Q: The starting design is a nanobody against a putative monooxygenase from Streptomycetaceae. How does it sit?

Target: MSEVTVVGRVVAKAGKEAELAQLLQAVIEPTRNEEGSLHYSIQQSIETPEEFIAIERWRHTEDLQRHFRSAHSQHLAAAVESLLAEPIKITTYRELTCGESPHEGDR

Starting nanobody: EVQLVESGGGVVQPGGSLRLSCAASGFDFSEHFMYWYRQAAGIERELIASIDDDGEPEYVDSVKGRFTISRDNSENTMYLQMNSLRAEDTGLYYCATLKITPRFMKLVWGQGTLVTVSS

A model of the two together, with the target as the first chain:
Amino acid sequence: MSEVTVVGRVVAKAGKEAELAQLLQAVIEPTRNEEGSLHYSIQQSIETPEEFIAIERWRHTEDLQRHFRSAHSQHLAAAVESLLAEPIKITTYRELTCGESPHEGDR
Amino acid sequence: EVQLVESGGGVVQPGGSLRLSCAASGFDFSEHFMYWYRQAAGIERELIASIDDDGEPEYVDSVKGRFTISRDNSENTMYLQMNSLRAEDTGLYYCATLKITPRFMKLVWGQGTLVTVSS
């Protein structure tokens, strides 16, 4: 099993950006405390403020699966249902390296 | 295909009891959190209870002590035992779970079962 990088894309309905941001912010610390969480941050698009992404790194795919089933993840998904313009999109990536150790200090 | 089918709704007097069932198929039930929502007329659906993959329940204050959520992973079925029913418990009751694919994450719902509490 190898490291996986995730971009989760979340788009608010018009007028719901602040409410969505608050809910997204609330899961940052619980997610960072999960076993296998190497990095987790929430970003809001400067150009299109209704759009947010989560930038994530997980030690193994199993840790990501556990994250999706965690209480804070599932409560978030339920709470944001009415605020979203489209379903949450999840895209997974492998890091391309230049022969150095991966980002162990990025949390 | 994820499918959720609620049953057990009906008409009951205040103080009465009902047991709802949610039959699940199309996914690995034992690995998923399951949810009960209810919807009264003119109101958005509200979460009332959840149960995690280890069987640990959580409840909103308005049903705590009166409702009990449970699951039977061998039957792919979730239950909601509703006791001490009140008129304000009237509504459509939905089971739900989170559908996770490599590309998206979304709540999916059953069609609902109607509970009417009337004197």

A: It lies across a helical patch and a neighbouring strand. In CDR1, Glu31 forms a salt bridge with target Arg69, and Phe33 rests on target Ala71 and Gln74. In CDR3, Leu98 meets target Gln74 and Ala77, Ile100 and Met105 reach target Phe68, and the backbones of Arg103 and Met105 hydrogen-bond to those of target Ile90 and Ile88. Binder Leu107 and Trp109 lean on target Glu81.

Numbering is sequential along each chain, not by an antibody scheme. All structures and binding effects here are computed rather than measured.

Q: What happens with the binder mutations Glu31→Gln, His32→Gln and Leu98→Asp?

A: Glu31 pairs with target Arg69, His32 grazes it, and Leu98 covers target Gln74 and Ala77. This mutant is expected to reduce affinity, so the start remains the working design. No reliable pose emerges, though losing a salt bridge and putting charge at a packing position are plausible costs.

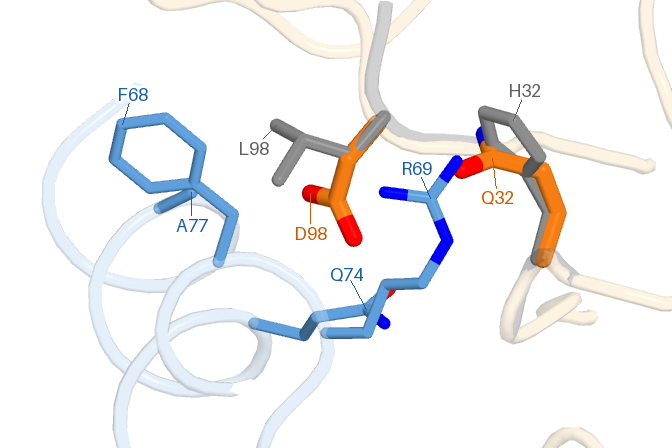
Leu98→Asp and His32→Gln overlaid on the starting pose near target Phe68, Arg69, Gln74 and Ala77, with old side chains gray, new ones orange and target residues blue. In every panel, a dashed line is a polar contact in that particular model; the description keeps to bonds found in a majority of the models.

Q: What about Glu58→Tyr, Phe104→Tyr and Leu107→Ala?

A: Glu58 brushes target His75, Phe104 skims target residues 88 to 90, and Leu107 meets target Glu81. The modelled interface improves greatly, making this the working design. Tyr58 settles against His75 and Ala107 still reaches Glu81. Binder Tyr37 gains target Ala78 and Glu81, while binder Arg45 gains a backbone hydrogen bond with target Ser82. The ring probably covers His75 better, and the smaller alanine may let the framework approach.

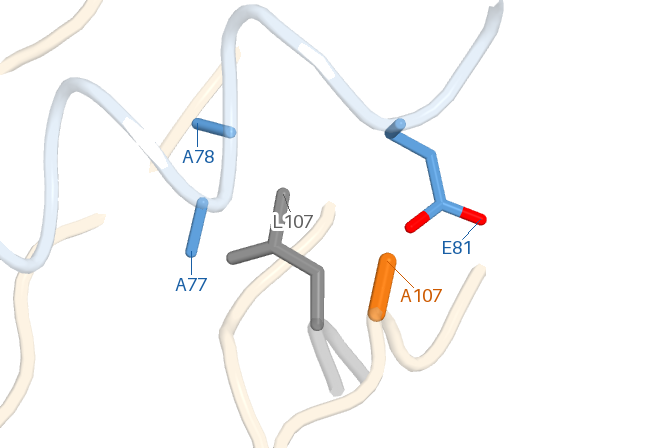
Leu107→Ala beside target Ala77, Ala78 and Glu81.

Q: And Asp52→Ser, Pro102→Asn, Arg103→Gly and Lys106→Gln?

A: Asp52 has no stable partner, Pro102 grazes target Ile90, Arg103 bonds to its backbone, and Lys106 lies on target Pro87. The set is expected to help and is kept. Gly103 and Gln106 preserve those contacts, and Asn102 adds a backbone hydrogen bond with target Lys89. Binder Tyr104 gains Pro87 and Lys89, and binder Tyr35 bonds to target Gln74, although other Gln74 packing and the Ser82 bond lapse. Removing positive charge near Lys89 may contribute.

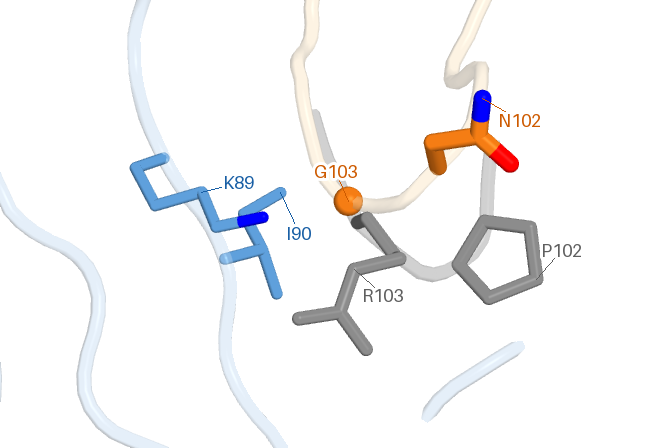
Arg103→Gly and Pro102→Asn with target Lys89 and Ile90.

Q: How do Glu56→Asp, Leu98→Ile and Lys99→Gln fare?

A: Only Leu98 has a steady target contact, at Ala77. These mutations are expected to hurt and are dropped. Ile98 still meets Ala77, and binder Met105 even gains packing, so the contacts do not explain the result.

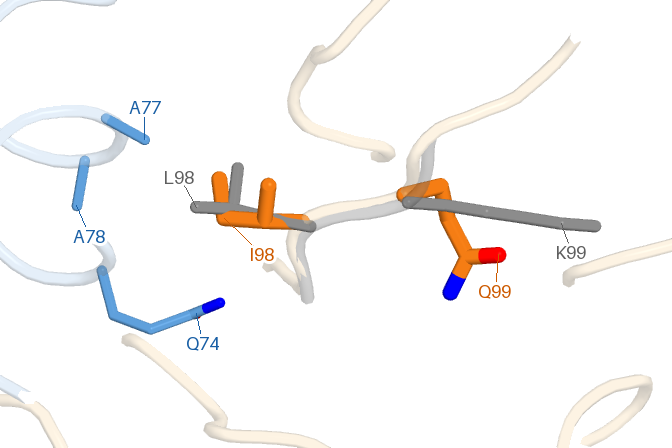
Leu98→Ile and Lys99→Gln with target Gln74, Ala77 and Ala78.

Q: What of Tyr35→His, Ile100→Met and Tyr104→Leu?

A: Tyr35 hydrogen-bonds to target Gln74 and touches Ala78, Ile100 just reaches target Ile90, and Tyr104 covers target Pro87 and Lys89. The combination is expected to enhance affinity and becomes the working design. His35 retains only Ala78, Leu104 keeps the same partners, and binder Met105 shifts its packing from target Ile90 to Ile88. Met100 nestles against target Phe68 and Ile90, suggesting that a flexible, nonpolar chain suits that patch.

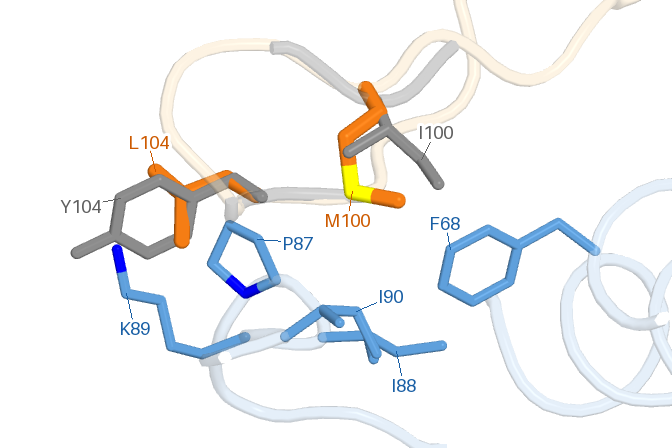
Tyr104→Leu and Ile100→Met near target Phe68, Pro87, Lys89 and Ile90.

Q: Suppose the mutations are Phe33→Gln, Leu104→Tyr and Gln106→Lys.

A: Phe33 currently spans target Arg69, Ala71 and Gln74. The other two share target Pro87, with Leu104 also on Lys89. The modelled interface deteriorates, and the working design stands. Positions 104 and 106 keep their partners, but Gln33 holds only Gln74, which points to the lost ring as a likely cost.

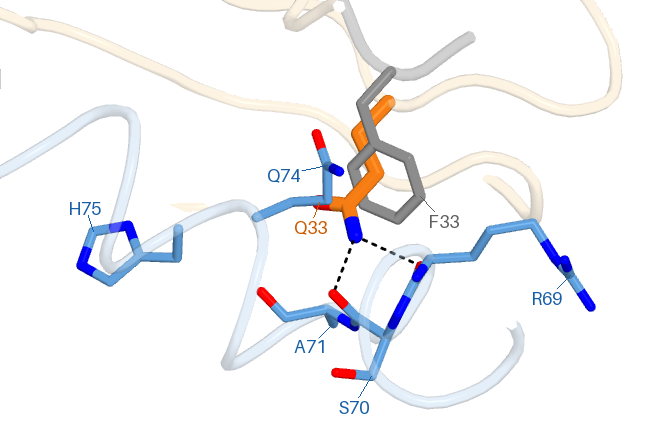
Phe33→Gln facing target Arg69, Ala71 and Gln74.

Q: And Leu104→Tyr paired with Gln106→Ile?

A: Again, both old residues touch target Pro87, and Leu104 reaches Lys89. This pair is expected to help, and both carry forward. Their partners are unchanged, and binder Met105 loses its packing against target Ile88, so the contacts offer no clear reason. Nonpolar isoleucine may simply suit the proline ring better.

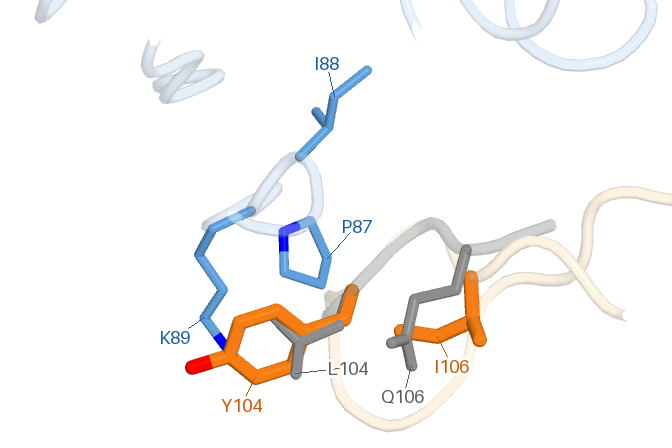
Leu104→Tyr and Gln106→Ile along target Pro87, Ile88 and Lys89.

Q: What do Phe33→Leu and Leu98→Val do?

A: Phe33 sits on target Ala71 and Gln74, and Leu98 on target Ala77 and Ala78. The mutant is expected to reduce affinity sharply and is set aside. Leu33 touches target Arg69 and Gln74, but Val98 has no lasting contact, and some contacts with target Glu81, Ser82 and Pro87 disappear despite gains elsewhere. Valine may be too short to reach the alanines.

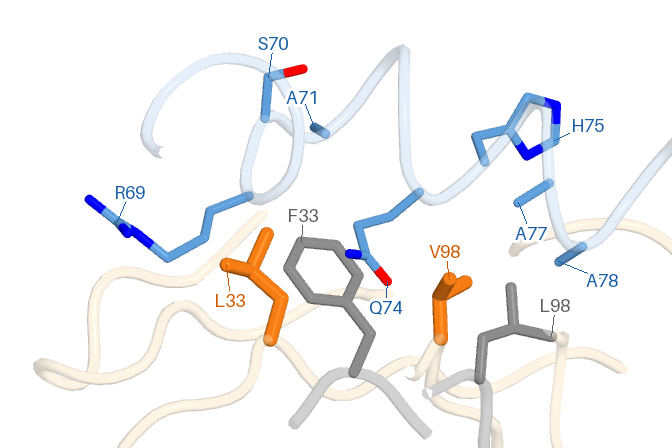
Phe33→Leu and Leu98→Val near target Ala71, Gln74, Ala77 and Ala78.

Q: How about Gly103→Glu, Tyr104→Asn and Met105→Asp?

A: Gly103 and Met105 pair with the target backbone at Ile90 and Ile88, while Tyr104 covers target Pro87 and Lys89. Here the modelled interface deteriorates badly, so nothing is kept. The backbone pairing vanishes, along with binder Asn102's bond to Lys89. These polar and charged side chains may favor water over a partly nonpolar surface, loosening the loop.

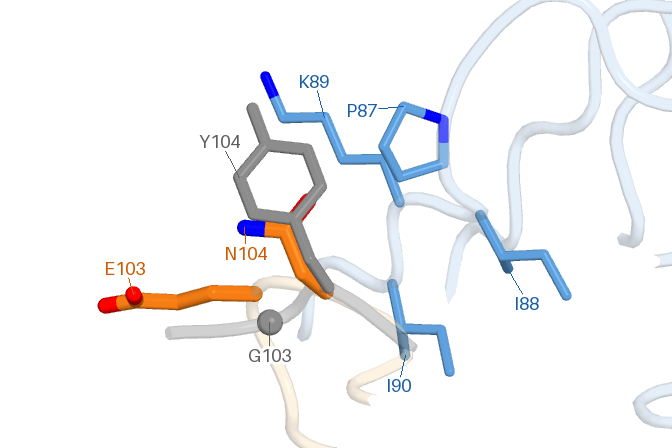
Tyr104→Asn and Gly103→Glu beside target Pro87 through Ile90.

Q: What follows from His35→Tyr, Tyr58→Ile, Leu98→Val and Ala107→Asn?

A: His35 meets target Ala78, Tyr58 target His75, and Leu98 target Ala77 and Ala78, while Ala107 grazes target Glu81. Together they are expected to hurt greatly and are discarded. Tyr35 bonds to target Gln74 and Asn107 leans on Glu81, but Ile58 scarcely reaches His75 and Val98 loses its hold. The lost packing probably outweighs the gains.

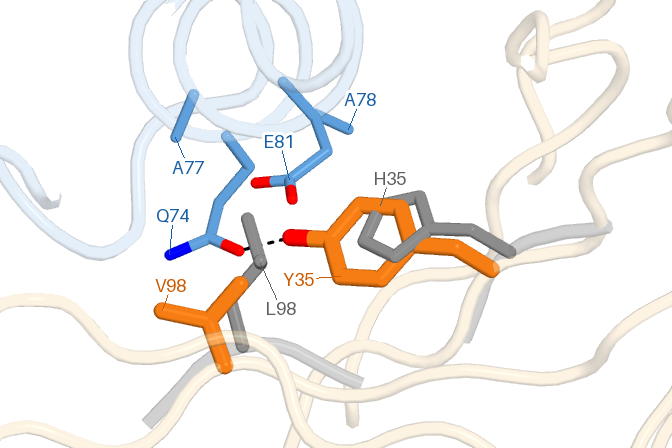
His35→Tyr and Leu98→Val with target Gln74, Ala77, Ala78 and Glu81.

Q: And Phe33→His, Leu98→Ile and Met100→Phe?

A: Phe33 covers target Ala71 and Gln74, Leu98 target Ala77 and Ala78, and Met100 target Phe68 and Ile90. The modelled interface deteriorates steeply, leaving the working design in place. His33 hydrogen-bonds to the backbone of target Arg69, yet the new residues let go of Ala71, Ala78 and Phe68 respectively. Shape seems to matter as well as nonpolar character.

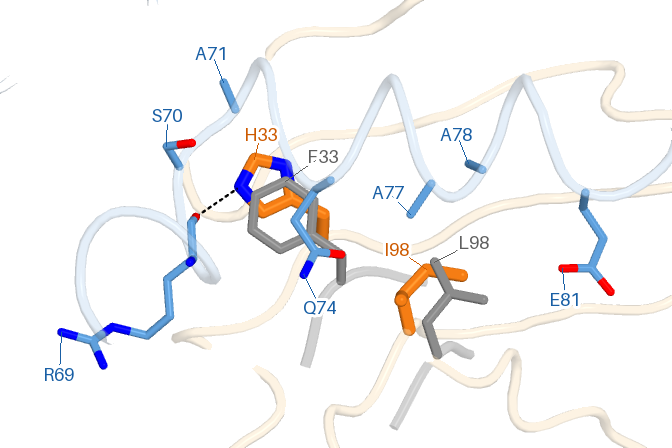
Phe33→His and Leu98→Ile near target Arg69, Ala71, Gln74, Ala77 and Ala78.

Q: What about Phe33→Leu, Leu98→Thr, Met105→Lys and Ile106→Lys?

A: Phe33 and Leu98 hold those same helix contacts, Met105 bonds to target Ile88, and Ile106 rests on target Pro87. This mutant is expected to reduce affinity greatly and is not adopted. Leu33 and Lys105 keep their partners and add hydrogen bonds, but Thr98 only skims the helix and Lys106 leaves Pro87. Weaker nonpolar packing is a plausible cause.

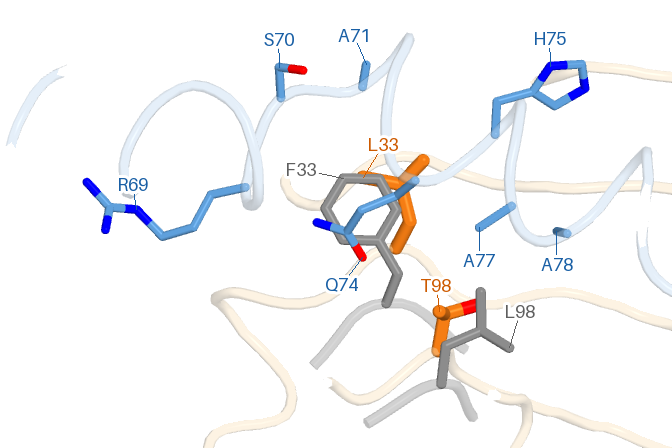
Phe33→Leu and Leu98→Thr beside target Ala71, Gln74, Ala77 and Ala78.

Q: How does a mutant with Phe33→Leu, Tyr58→Leu, Asn102→Gln and Tyr104→Leu compare?

A: Phe33 touches target Ala71 and Gln74, Tyr58 target His75, and Tyr104 target Pro87 and Lys89, to which Asn102 also bonds. The changes are expected to hurt and are left behind. Leu58 and Leu104 retain their partners, but Leu33 loses Ala71 and Gln102 disengages. Either loss could contribute.

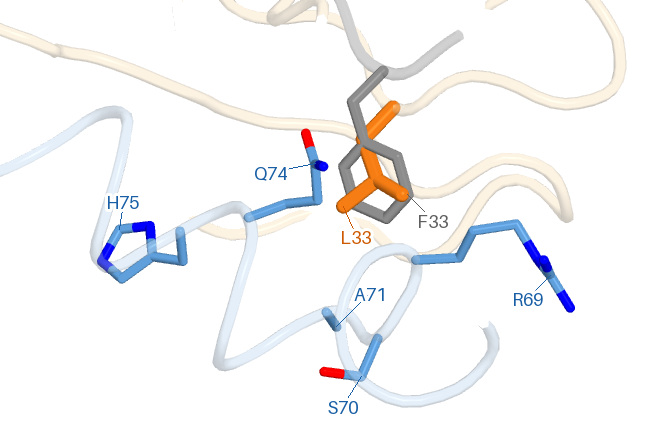
Phe33→Leu with target Arg69, Ala71, Gln74 and His75.

Q: And Gly103→Ala, Tyr104→Asn and Ala107→Val?

A: Gly103 bonds to target Ile90, Tyr104 spans target Pro87 and Lys89, and Ala107 brushes target Glu81. The modelled interface deteriorates, so the working design stays. Ala103 keeps its bond, but binder Asn104 and Asn102 lose Lys89. Val107 presses on Glu81 while framework contacts with target Glu81 and Ser82 lapse, perhaps because added bulk holds the framework away.

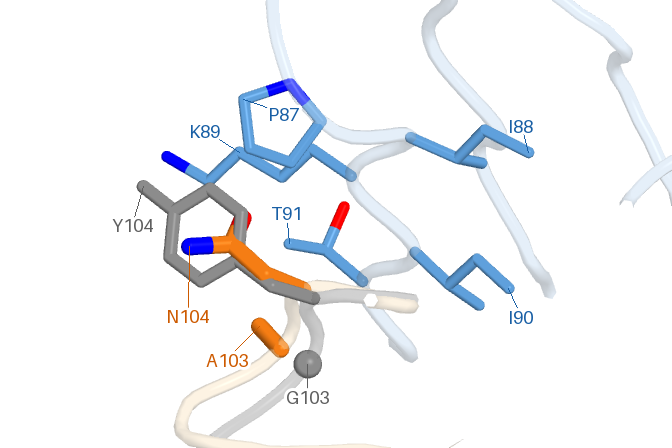
Gly103→Ala and Tyr104→Asn along target Pro87 through Thr91.

Q: What comes of Leu98→Ile, Gly103→Glu and Met105→Gly?

A: Leu98 lies on target Ala77 and Ala78, and the other two pair with the target backbone at Ile90 and Ile88. These are expected to hurt severely and are not retained. The pairing survives, but Ile98 misses Ala78, binder Met100 loses Ile90, and binder Tyr104 loses target Pro87. Binder Asn102 trades target Lys89 for Gln65 and Thr92, suggesting that the loop settles differently.

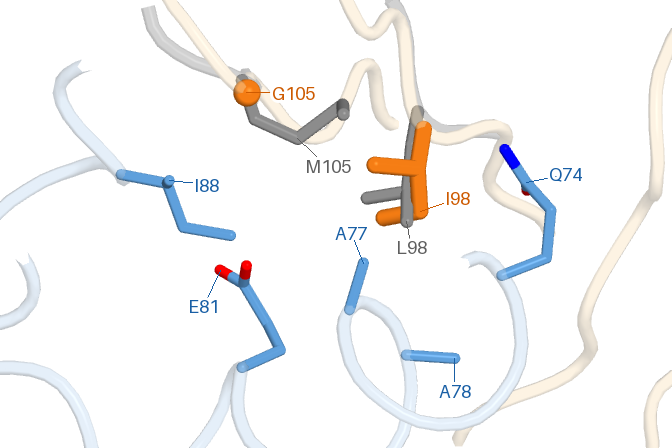
Leu98→Ile and Met105→Gly near target Ala77, Ala78 and Ile88.

Q: Consider Phe33→Asn, Tyr58→Asn, Gly103→Arg and Ile106→Val.

A: The two rings cover target Ala71, Gln74 and His75, Gly103 bonds to target Ile90, and Ile106 meets target Pro87. The set is expected to reduce affinity substantially and is dropped. Most partners remain, but Asn33 loses Ala71. Arg103 brings positive charge close to target Lys89, whose bond with binder Asn102 disappears. Repulsion and smaller packing surfaces probably both count.

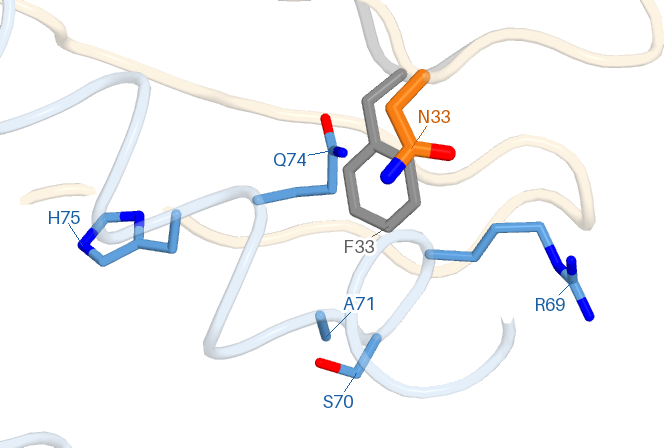
Phe33→Asn facing target Arg69, Ala71, Gln74 and His75.

Q: What about Tyr104→Asp and Ile106→Leu?

A: Both old residues rest on target Pro87, with Tyr104 also against Lys89. The pair is expected to hurt and is not kept. Both replacements still touch Pro87, and Asp104 forms a salt bridge with Lys89. That bridge may not repay the loss of the ring, though the changed shape at 106 could also matter.

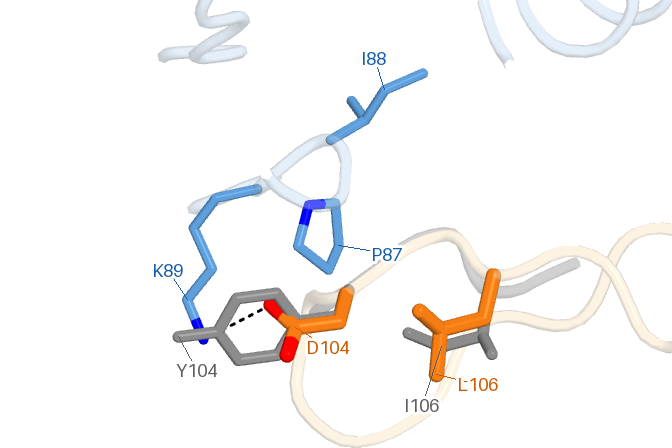
Tyr104→Asp and Ile106→Leu with target Pro87, Ile88 and Lys89.

Q: Which design comes out best overall?

A: The working design reached with Leu104→Tyr and Gln106→Ile. Relative to the start, it carries Tyr35→His, Asp52→Ser, Glu58→Tyr, Ile100→Met, Pro102→Asn, Arg103→Gly, Phe104→Tyr, Lys106→Ile and Leu107→Ala. Together these are expected to enhance affinity greatly, and the interface is predicted with confidence.

Its sequence: EVQLVESGGGVVQPGGSLRLSCAASGFDFSEHFMHWYRQAAGIERELIASISDDGEPYYVDSVKGRFTISRDNSENTMYLQMNSLRAEDTGLYYCATLKMTNGYMIAVWGQGTLVTVSS

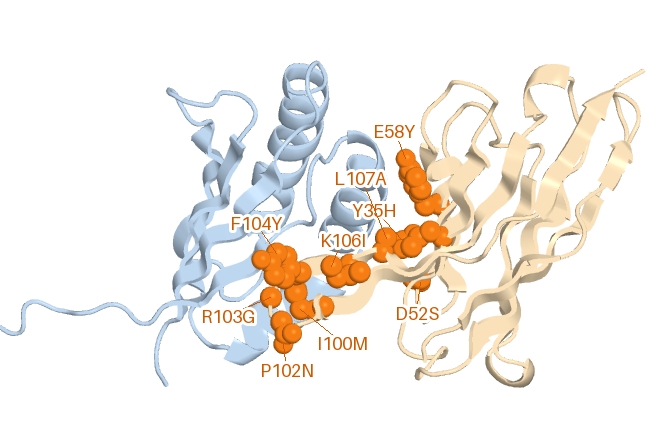
The final complex, with the target pale blue, the binder pale orange and side chains that differ from the start as orange spheres.

Q: So what does this target want from a binder?

A: The mutations come in groups, so individual preferences are inferences. Along the target helix, the predictions favor aromatic and nonpolar cover: binder Phe33 on Ala71 and Gln74, binder Tyr58 on His75, and binder Leu98 on Ala77 and Ala78. A small residue at binder 107 may let framework Tyr37 and Arg45 reach target Glu81 and Ser82.

Along the target strand, they favor backbone pairing from binder Gly103 and Met105, supported by Asn102. Around it, they prefer flexible binder Met100 against target Phe68 and Ile90, and aromatic Tyr104 with nonpolar Ile106 over target Pro87.

They disfavor replacing binder Phe33 or Leu98, even with similar residues, since every mutant that does so fares worse. They also argue against acidic side chains at binder 103 to 105, positive charge near target Lys89, and giving up close packing for an extra hydrogen bond or salt bridge.